Biochemist: The target is acyl-homoserine-lactone synthase from Enterobacteriaceae.

Target sequence: MCSAIEFFISNHNDLHPGLARELYALRKKTFHERLEWKVECEDNQERDQFDNANTTYLMGMSEGQLFCGARFIDAKHPTMTDEIFYQYFNNISLPKNIPCCEITRLFLDKARRRRGKFTHSPRQ

Starting minibinder: QPPYAGFAPLAPLKEILSAGKPVKVKLRKSKDGKTATLELKSSKSKVEFVFPADAVDLDDDFEGEVKQ

Structural biologist: All structures and binding effects here are computed, and none has been tested experimentally.

Biochemist: The first trial is Pro2Trp/Tyr4Asn, in the binder's opening loop. Pro2 rests on target Phe89, while Tyr4 grazes target Trp37, Phe85, Ile103 and Thr104. Should this count as a gain-of-binding variant?

Structural biologist: No, predicted binding is neutral, so the starting design stays. Asn4 lies against target Trp37, Trp2 finds no steady partner, and neighboring binder residues leave target Phe85. Those lost contacts probably contribute little.

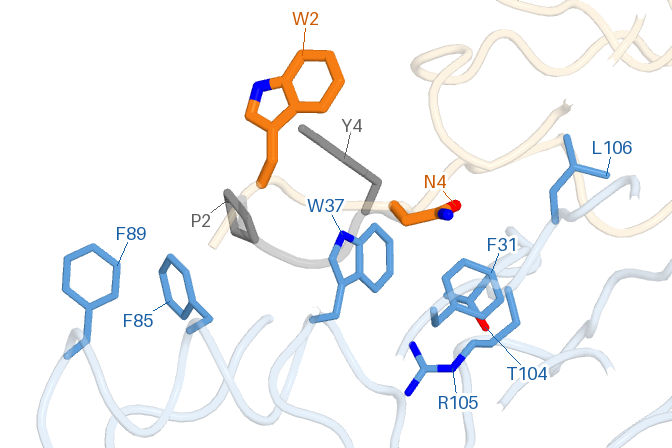
Pro2Trp/Tyr4Asn near target Trp37, Phe85 and Phe89, with old side chains gray, new ones orange and target residues blue. In every panel, a dashed line is a polar contact in that particular model; the text goes by what most predictions agree on, which may be fewer bonds.

Biochemist: In another binder loop, Ala55 touches target Phe31 and Phe107, and Asp57 forms a salt bridge with target Lys110. Does binding get worse or better with Ala55Phe/Asp57Leu?

Structural biologist: Worse, the predictions say, so it is dropped. Phe55 shifts to target Leu35 and Trp37, Leu57 gains backbone hydrogen bonds but cannot form the salt bridge, and binder Leu40, Phe51 and Val56 lose hydrophobic contacts. The added bulk may unseat the binder, though either change could be responsible.

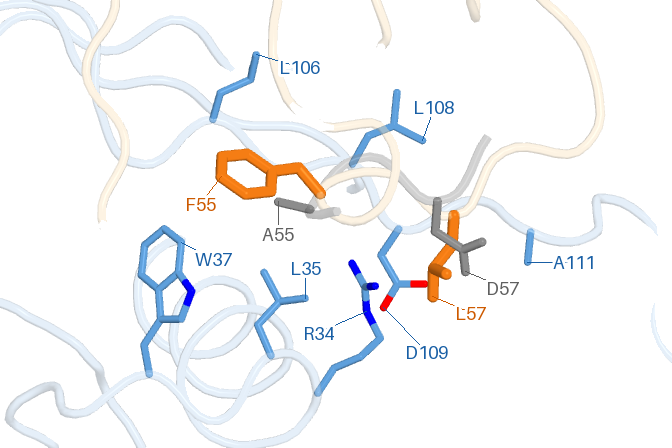
Ala55Phe/Asp57Leu with target Arg34, Leu35, Trp37 and Asp109.

Biochemist: Phe62, on the binder's last strand, contacts target Ile5, Phe7, Phe67, Leu108 and Arg113. Could Phe62Ile give a tighter hold?

Structural biologist: Yes, a tighter hold is predicted, and this becomes the best design so far. Ile62 keeps target Ile5 and Phe67. Having fewer contacts doesn't explain the gain, but a compact aliphatic side chain may fit this hydrophobic patch more easily than a ring.

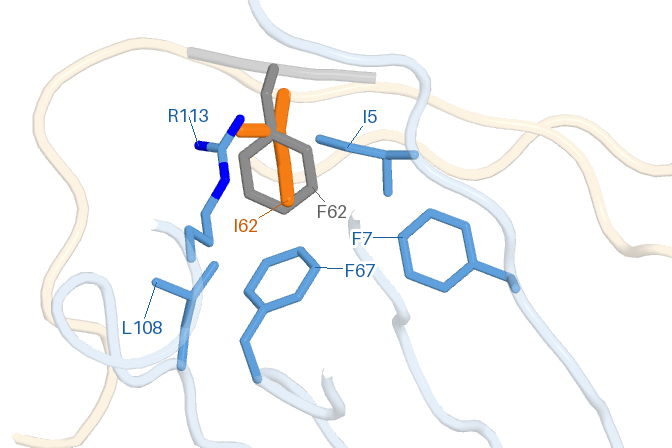
Phe62Ile with target Ile5, Phe7, Phe67, Leu108 and Arg113.

Biochemist: Building on that, Lys14Leu replaces a binder helix residue with no steady target contact. Would it lose grip?

Structural biologist: No, its modeled grip stays about the same, and Lys14 is kept. Leucine finds no steady partner either, so its hydrophobic surface presumably goes unused.

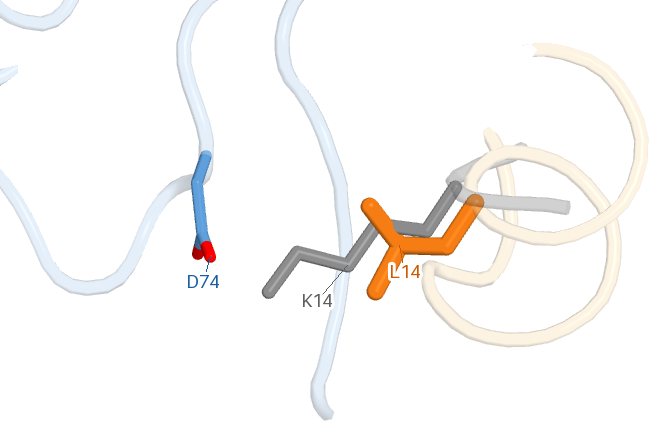
Lys14Leu near target Asp74.

Biochemist: Binder Ala55 sits on target Phe31 and Phe107 and bonds through its backbone to target Arg34 and Leu108. Binder Glu65 pairs backbones with target Phe7. Explain what Ala55Glu/Glu65Lys does to binding.

Structural biologist: It leaves predicted binding essentially unchanged and isn't adopted. Glu55 keeps target Phe31 and Arg34 and reaches Trp37, but loses Phe107 and Leu108, perhaps an even trade. Lys65 keeps the backbone bond, which needs no particular charge.

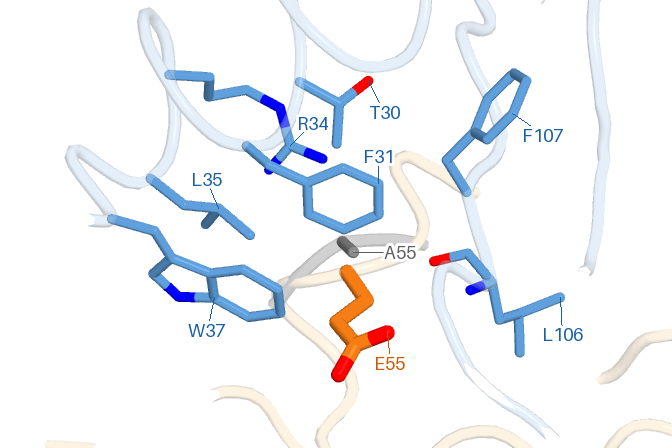
Ala55Glu with target Phe31, Arg34, Trp37 and Phe107.

Biochemist: On the binder's strands, Phe7 lies against target Glu102 and Leu27 against target Leu108. Does Phe7Leu/Leu27Tyr improve recognition?

Structural biologist: No, computed recognition is unaffected, and both are set aside. Leu7 adds target Leu94. Tyr27 spreads onto target Phe7, Cys68 and Leu106 and hydrogen-bonds to the target's Gly69 backbone. There seems to be room for a ring, but the extra contacts bring no evident benefit.

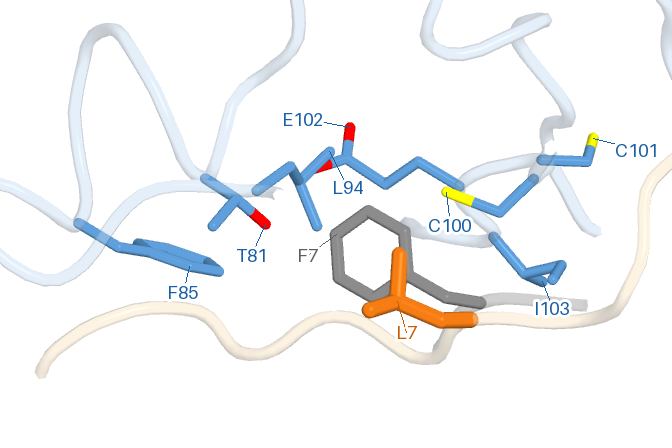
Phe7Leu with target Thr81, Leu94 and Glu102.

Biochemist: Binder Leu38, on a strand, touches target Leu58 and Leu106, and binder Val56, in a loop, shares that Leu106. Is Leu38Trp/Val56Trp a gain-of-binding variant?

Structural biologist: No, it is predicted to lose binding and is discarded. Trp38 adds target Phe7, Cys68 and Gly69, and Trp56 adds target Phe107 and Leu108, but binder Val25, Leu27 and Leu40 lose hydrophobic contacts. Together, the large rings may prop the surfaces apart.

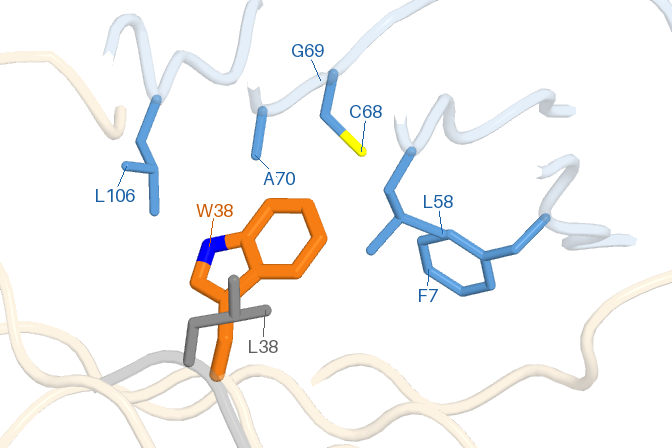
Leu38Trp with target Phe7, Leu58, Cys68 and Leu106.

Biochemist: Leu10, in the binder's helix, contacts target Asp74, Pro99 and Cys100, and binder Ala55 still meets target Phe31 and Phe107. Is binding worse or better with Leu10Ala/Ala55Gln?

Structural biologist: Better, by prediction, making this the best design so far. Ala10 gives up target Asp74 but keeps the others, including a backbone bond to Pro99. Gln55 lies along target Phe31, Leu35 and Trp37 and adds a hydrogen bond to the target's Leu106 backbone. That bond may help, as may removing a greasy side chain from beside an aspartate, but the two effects can't be separated.

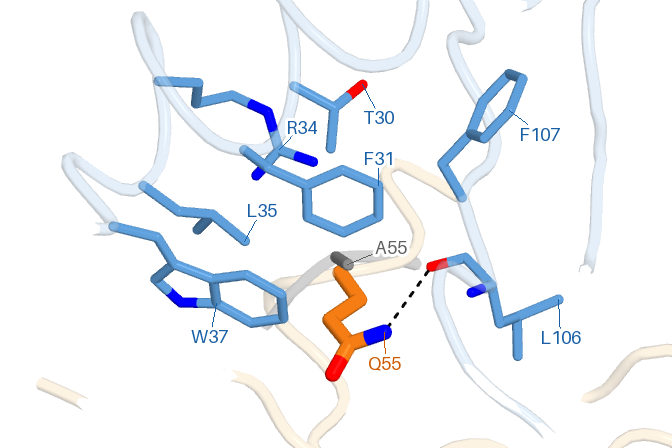
Ala55Gln with target Phe31, Leu35, Trp37 and Leu106.

Biochemist: Gly6, on the binder's first strand, pairs backbones with target Ile103. Could Gly6Ser tighten the hold?

Structural biologist: No, the expected hold is similar, so glycine stays. Ser6 makes the same bond, which suggests the pairing tolerates a small side chain.

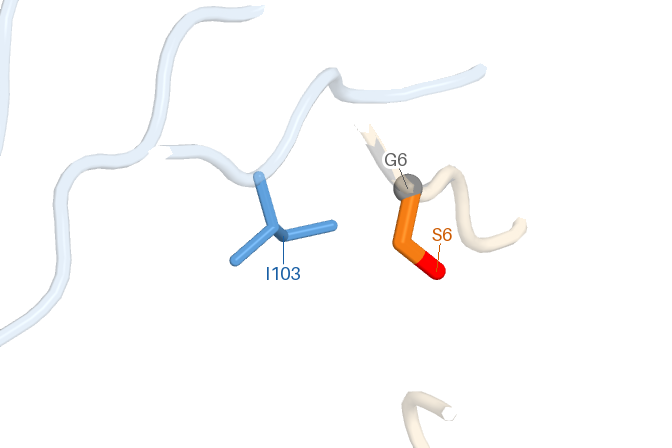
Gly6Ser beside target Ile103.

Biochemist: Binder loop residue Asp54 touches target Leu35 and bonds through its backbone to target Arg34. Would Asp54Tyr lose grip?

Structural biologist: No, its predicted grip is much the same, and it isn't kept. Tyr54 preserves both interactions, although binder Gln55 and Leu58 lose contacts with target Leu108. The negative charge appears dispensable.

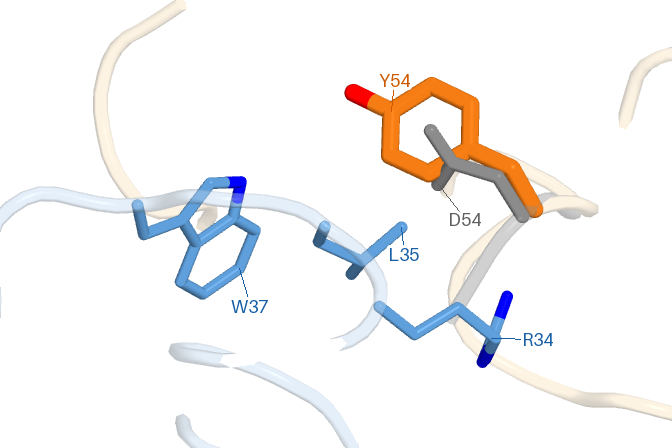
Asp54Tyr with target Arg34, Leu35 and Trp37.

Biochemist: Leu13, in the binder's helix, nestles against target Phe72, Cys101 and Ile103. What does Leu13Ala do to binding?

Structural biologist: It leaves modeled binding about level, and leucine stays. Ala13 reaches only target Cys101. Binder Leu17, Leu40 and Phe49 also cover that patch, which may cushion the loss.

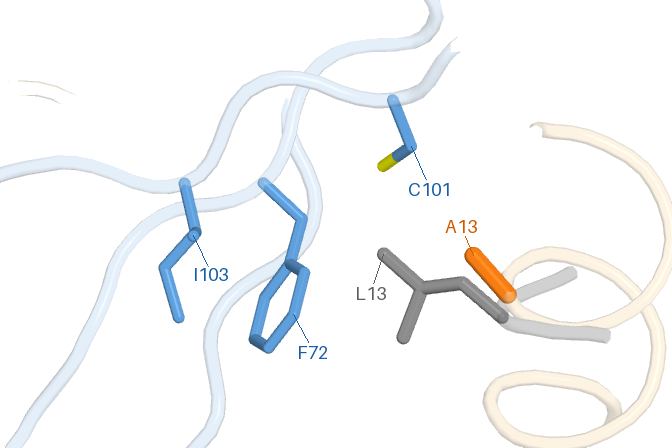
Leu13Ala with target Phe72, Cys101 and Ile103.

Biochemist: Phe51, on a binder strand, rests on target Ile103 and Leu106. Does Phe51Tyr confer improved recognition?

Structural biologist: No, predicted recognition worsens, so it is rejected. Tyr51 keeps both contacts and hydrogen-bonds to the target's Ile103 backbone, but binder Gln55, Leu58 and Ile62 all lose contacts with target Leu108. Fitting in the hydroxyl may shift the binder and cost more than the bond returns.

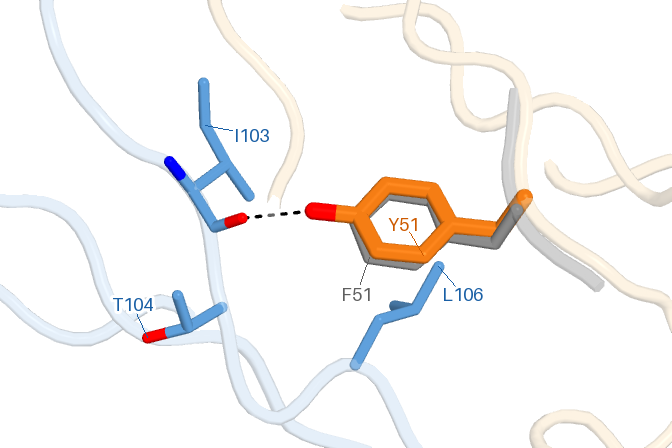
Phe51Tyr with target Ile103, Thr104 and Leu106.

Biochemist: In the binder's helix, Ala10 sits against target Pro99 and Cys100, and Ile16 just brushes target Ile9. Should Ala10Ser/Ile16Ala be considered a gain-of-binding variant?

Structural biologist: No, it loses binding in the predictions and goes no further. Ser10 adds hydrogen bonds to the backbone of both partners, and Ala16 still brushes target Ile9. These contacts don't explain the loss. Burying a hydroxyl could be costly, or removing isoleucine could weaken the binder's own packing.

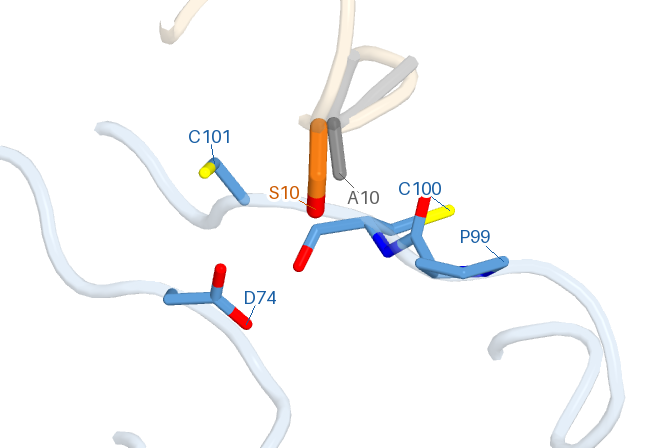
Ala10Ser with target Asp74, Pro99 and Cys100.

Biochemist: Binder strand residue Phe49 covers target Phe72 and Ile103, while binder Asp57 pairs with target Lys110 and bonds to the target's Leu108 backbone. Is Phe49Met/Asp57Asn worse or better?

Structural biologist: Most likely neither, going by the model, and it isn't adopted. Met49 covers the same residues, as a flexible hydrophobic side chain can. Asn57 keeps the backbone bond and loses the salt bridge, which therefore seems inessential.

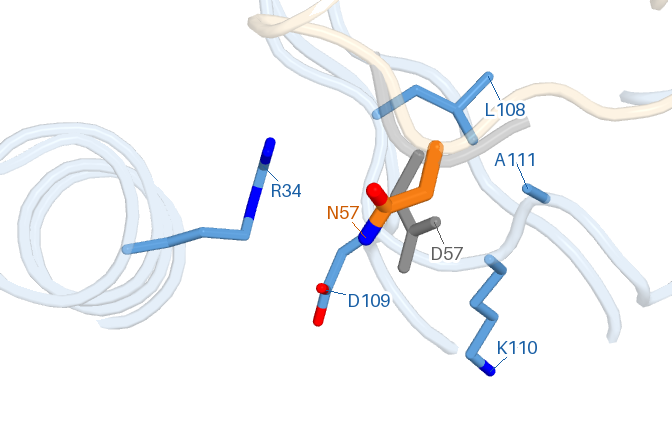
Asp57Asn with target Leu108, Asp109 and Lys110.

Biochemist: Binder Gln55 touches target Phe31, Leu35 and Trp37, with hydrogen bonds to target Arg34, Leu106 and Leu108. Could Gln55Arg give a tighter hold?

Structural biologist: No, the computed hold stays similar, so glutamine remains. Arg55 lies on target Trp37 and Leu106 and keeps only the Leu108 bond. Glutamine's particular hydrogen bonds are apparently not required.

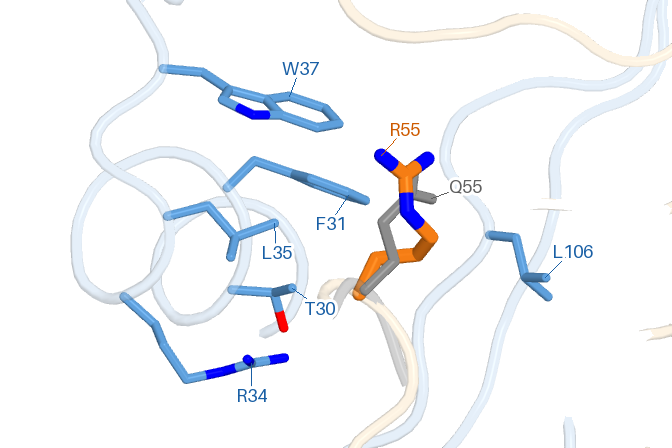
Gln55Arg with target Phe31, Arg34, Trp37 and Leu106.

Biochemist: Binder Leu13 meets target Phe72, Cys101 and Ile103, and binder loop residue Asp59 forms a salt bridge with target Lys110. Would Leu13Val/Asp59Asn lose grip?

Structural biologist: No, the predicted grip is about the same, and neither is retained. Val13 loses target Ile103, in line with the tolerance for alanine. Asn59 hydrogen-bonds to target Lys110, plausibly standing in for the charge pair.

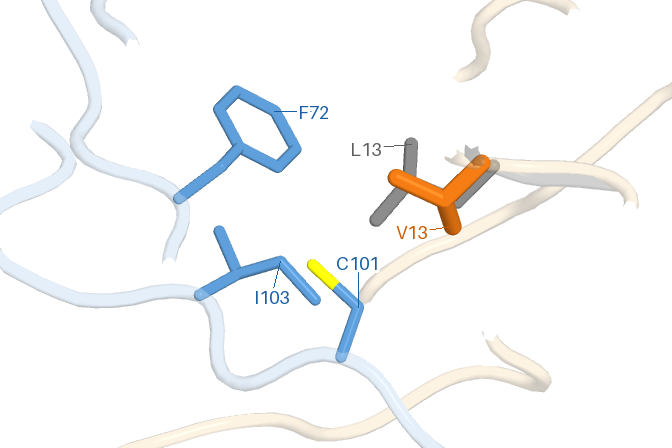
Leu13Val with target Phe72, Cys101 and Ile103.

Biochemist: Binder Gly6 pairs with target Ile103, and binder Ile62 now contacts target Ile5, Phe67 and Leu108. Explain what Gly6Ser/Ile62Leu does.

Structural biologist: It leaves expected binding roughly unchanged and is set aside. Ser6 again keeps the backbone bond, and Leu62 trades target Leu108 for target Phe7. Serine alone is neutral, so either aliphatic isomer seems to suit position 62.

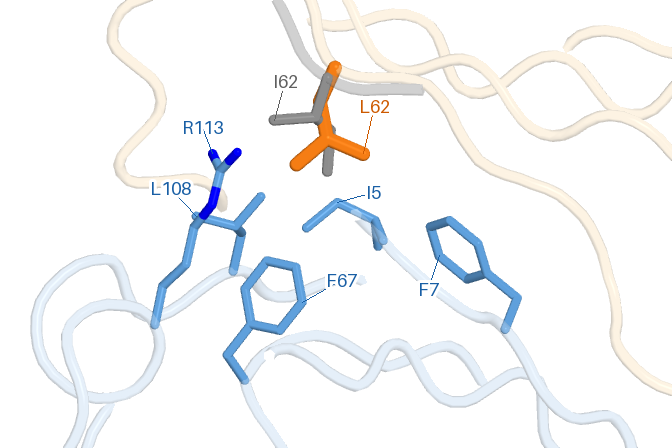
Ile62Leu with target Ile5, Phe7, Phe67 and Leu108.

Biochemist: Phe51Ala removes the binder ring resting on target Ile103 and Leu106. Does recognition improve?

Structural biologist: No, modeled recognition is unaffected, and phenylalanine stays. Ala51 only grazes target Leu106. Since the ring can go, tyrosine's penalty probably comes from accommodating its hydroxyl.

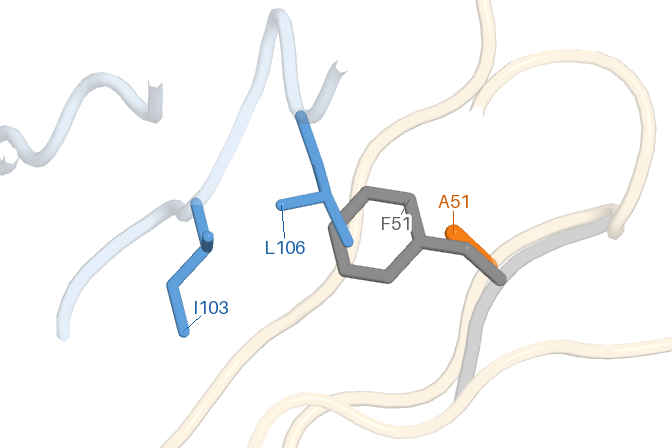
Phe51Ala with target Ile103 and Leu106.

Biochemist: Binder Asp54 rests on target Leu35, its backbone bonded to target Arg34. Is Asp54Glu a gain-of-binding variant?

Structural biologist: No, predicted binding is neutral, so aspartate stays. Glu54 keeps both interactions, as tyrosine does, suggesting that backbone placement matters more here than the side chain.

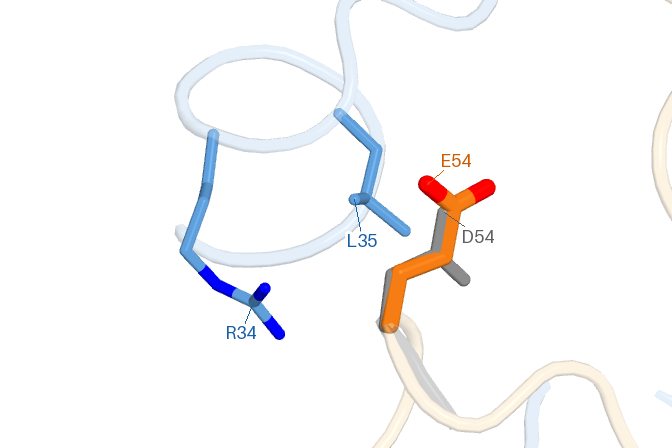
Asp54Glu with target Arg34 and Leu35.

Biochemist: Which design comes out best overall?

Structural biologist: The one carrying Leu10Ala/Ala55Gln/Phe62Ile. It is predicted to bind better than the start, with a confidently modeled interface.

Final sequence: QPPYAGFAPAAPLKEILSAGKPVKVKLRKSKDGKTATLELKSSKSKVEFVFPADQVDLDDDIEGEVKQ

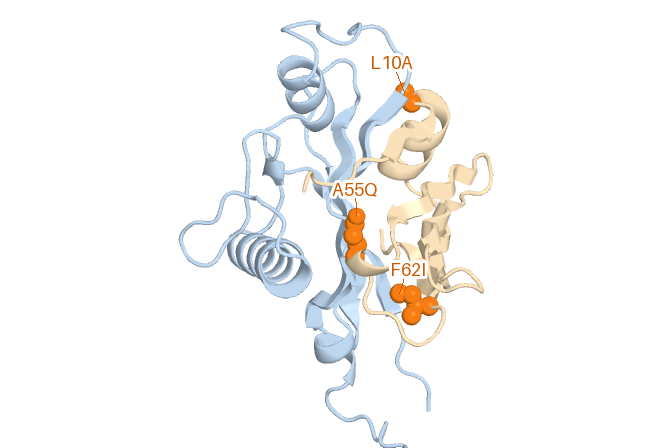
The final complex, with the target pale blue, the binder pale orange and side chains that differ from the start as orange spheres.

Biochemist: What does this target want from a binder?

Structural biologist: The predictions favor a hydrophobic face framed by backbone hydrogen bonds. Binder positions 6, 8 and 10 bond to target Ile103, Cys101 and Pro99, positions 55 and 57 to target Leu108, and positions 65 and 67 to target Phe7. Between them, binder Leu17, Val25, Leu27, Leu38, Leu40, Phe49 and Val56 cover target Phe7, Ile9, Leu58, Phe72, Ile103, Leu106 and Leu108.

The clearest preference is at binder position 62, for isoleucine or leucine over phenylalanine. Alanine at 10 and glutamine at 55 are favored as a pair, though arginine also serves at 55. Positions 13 and 51 tolerate smaller side chains, 54 is permissive, and either aspartate near target Lys110 can become asparagine.

The predictions disfavor tyrosine at 51 and the pairs Ala55Phe/Asp57Leu, Leu38Trp/Val56Trp and Ala10Ser/Ile16Ala. Each adds contacts or hydrogen bonds yet is predicted to bind worse, so a comfortable fit appears to matter more than extra bulk or an extra hydroxyl.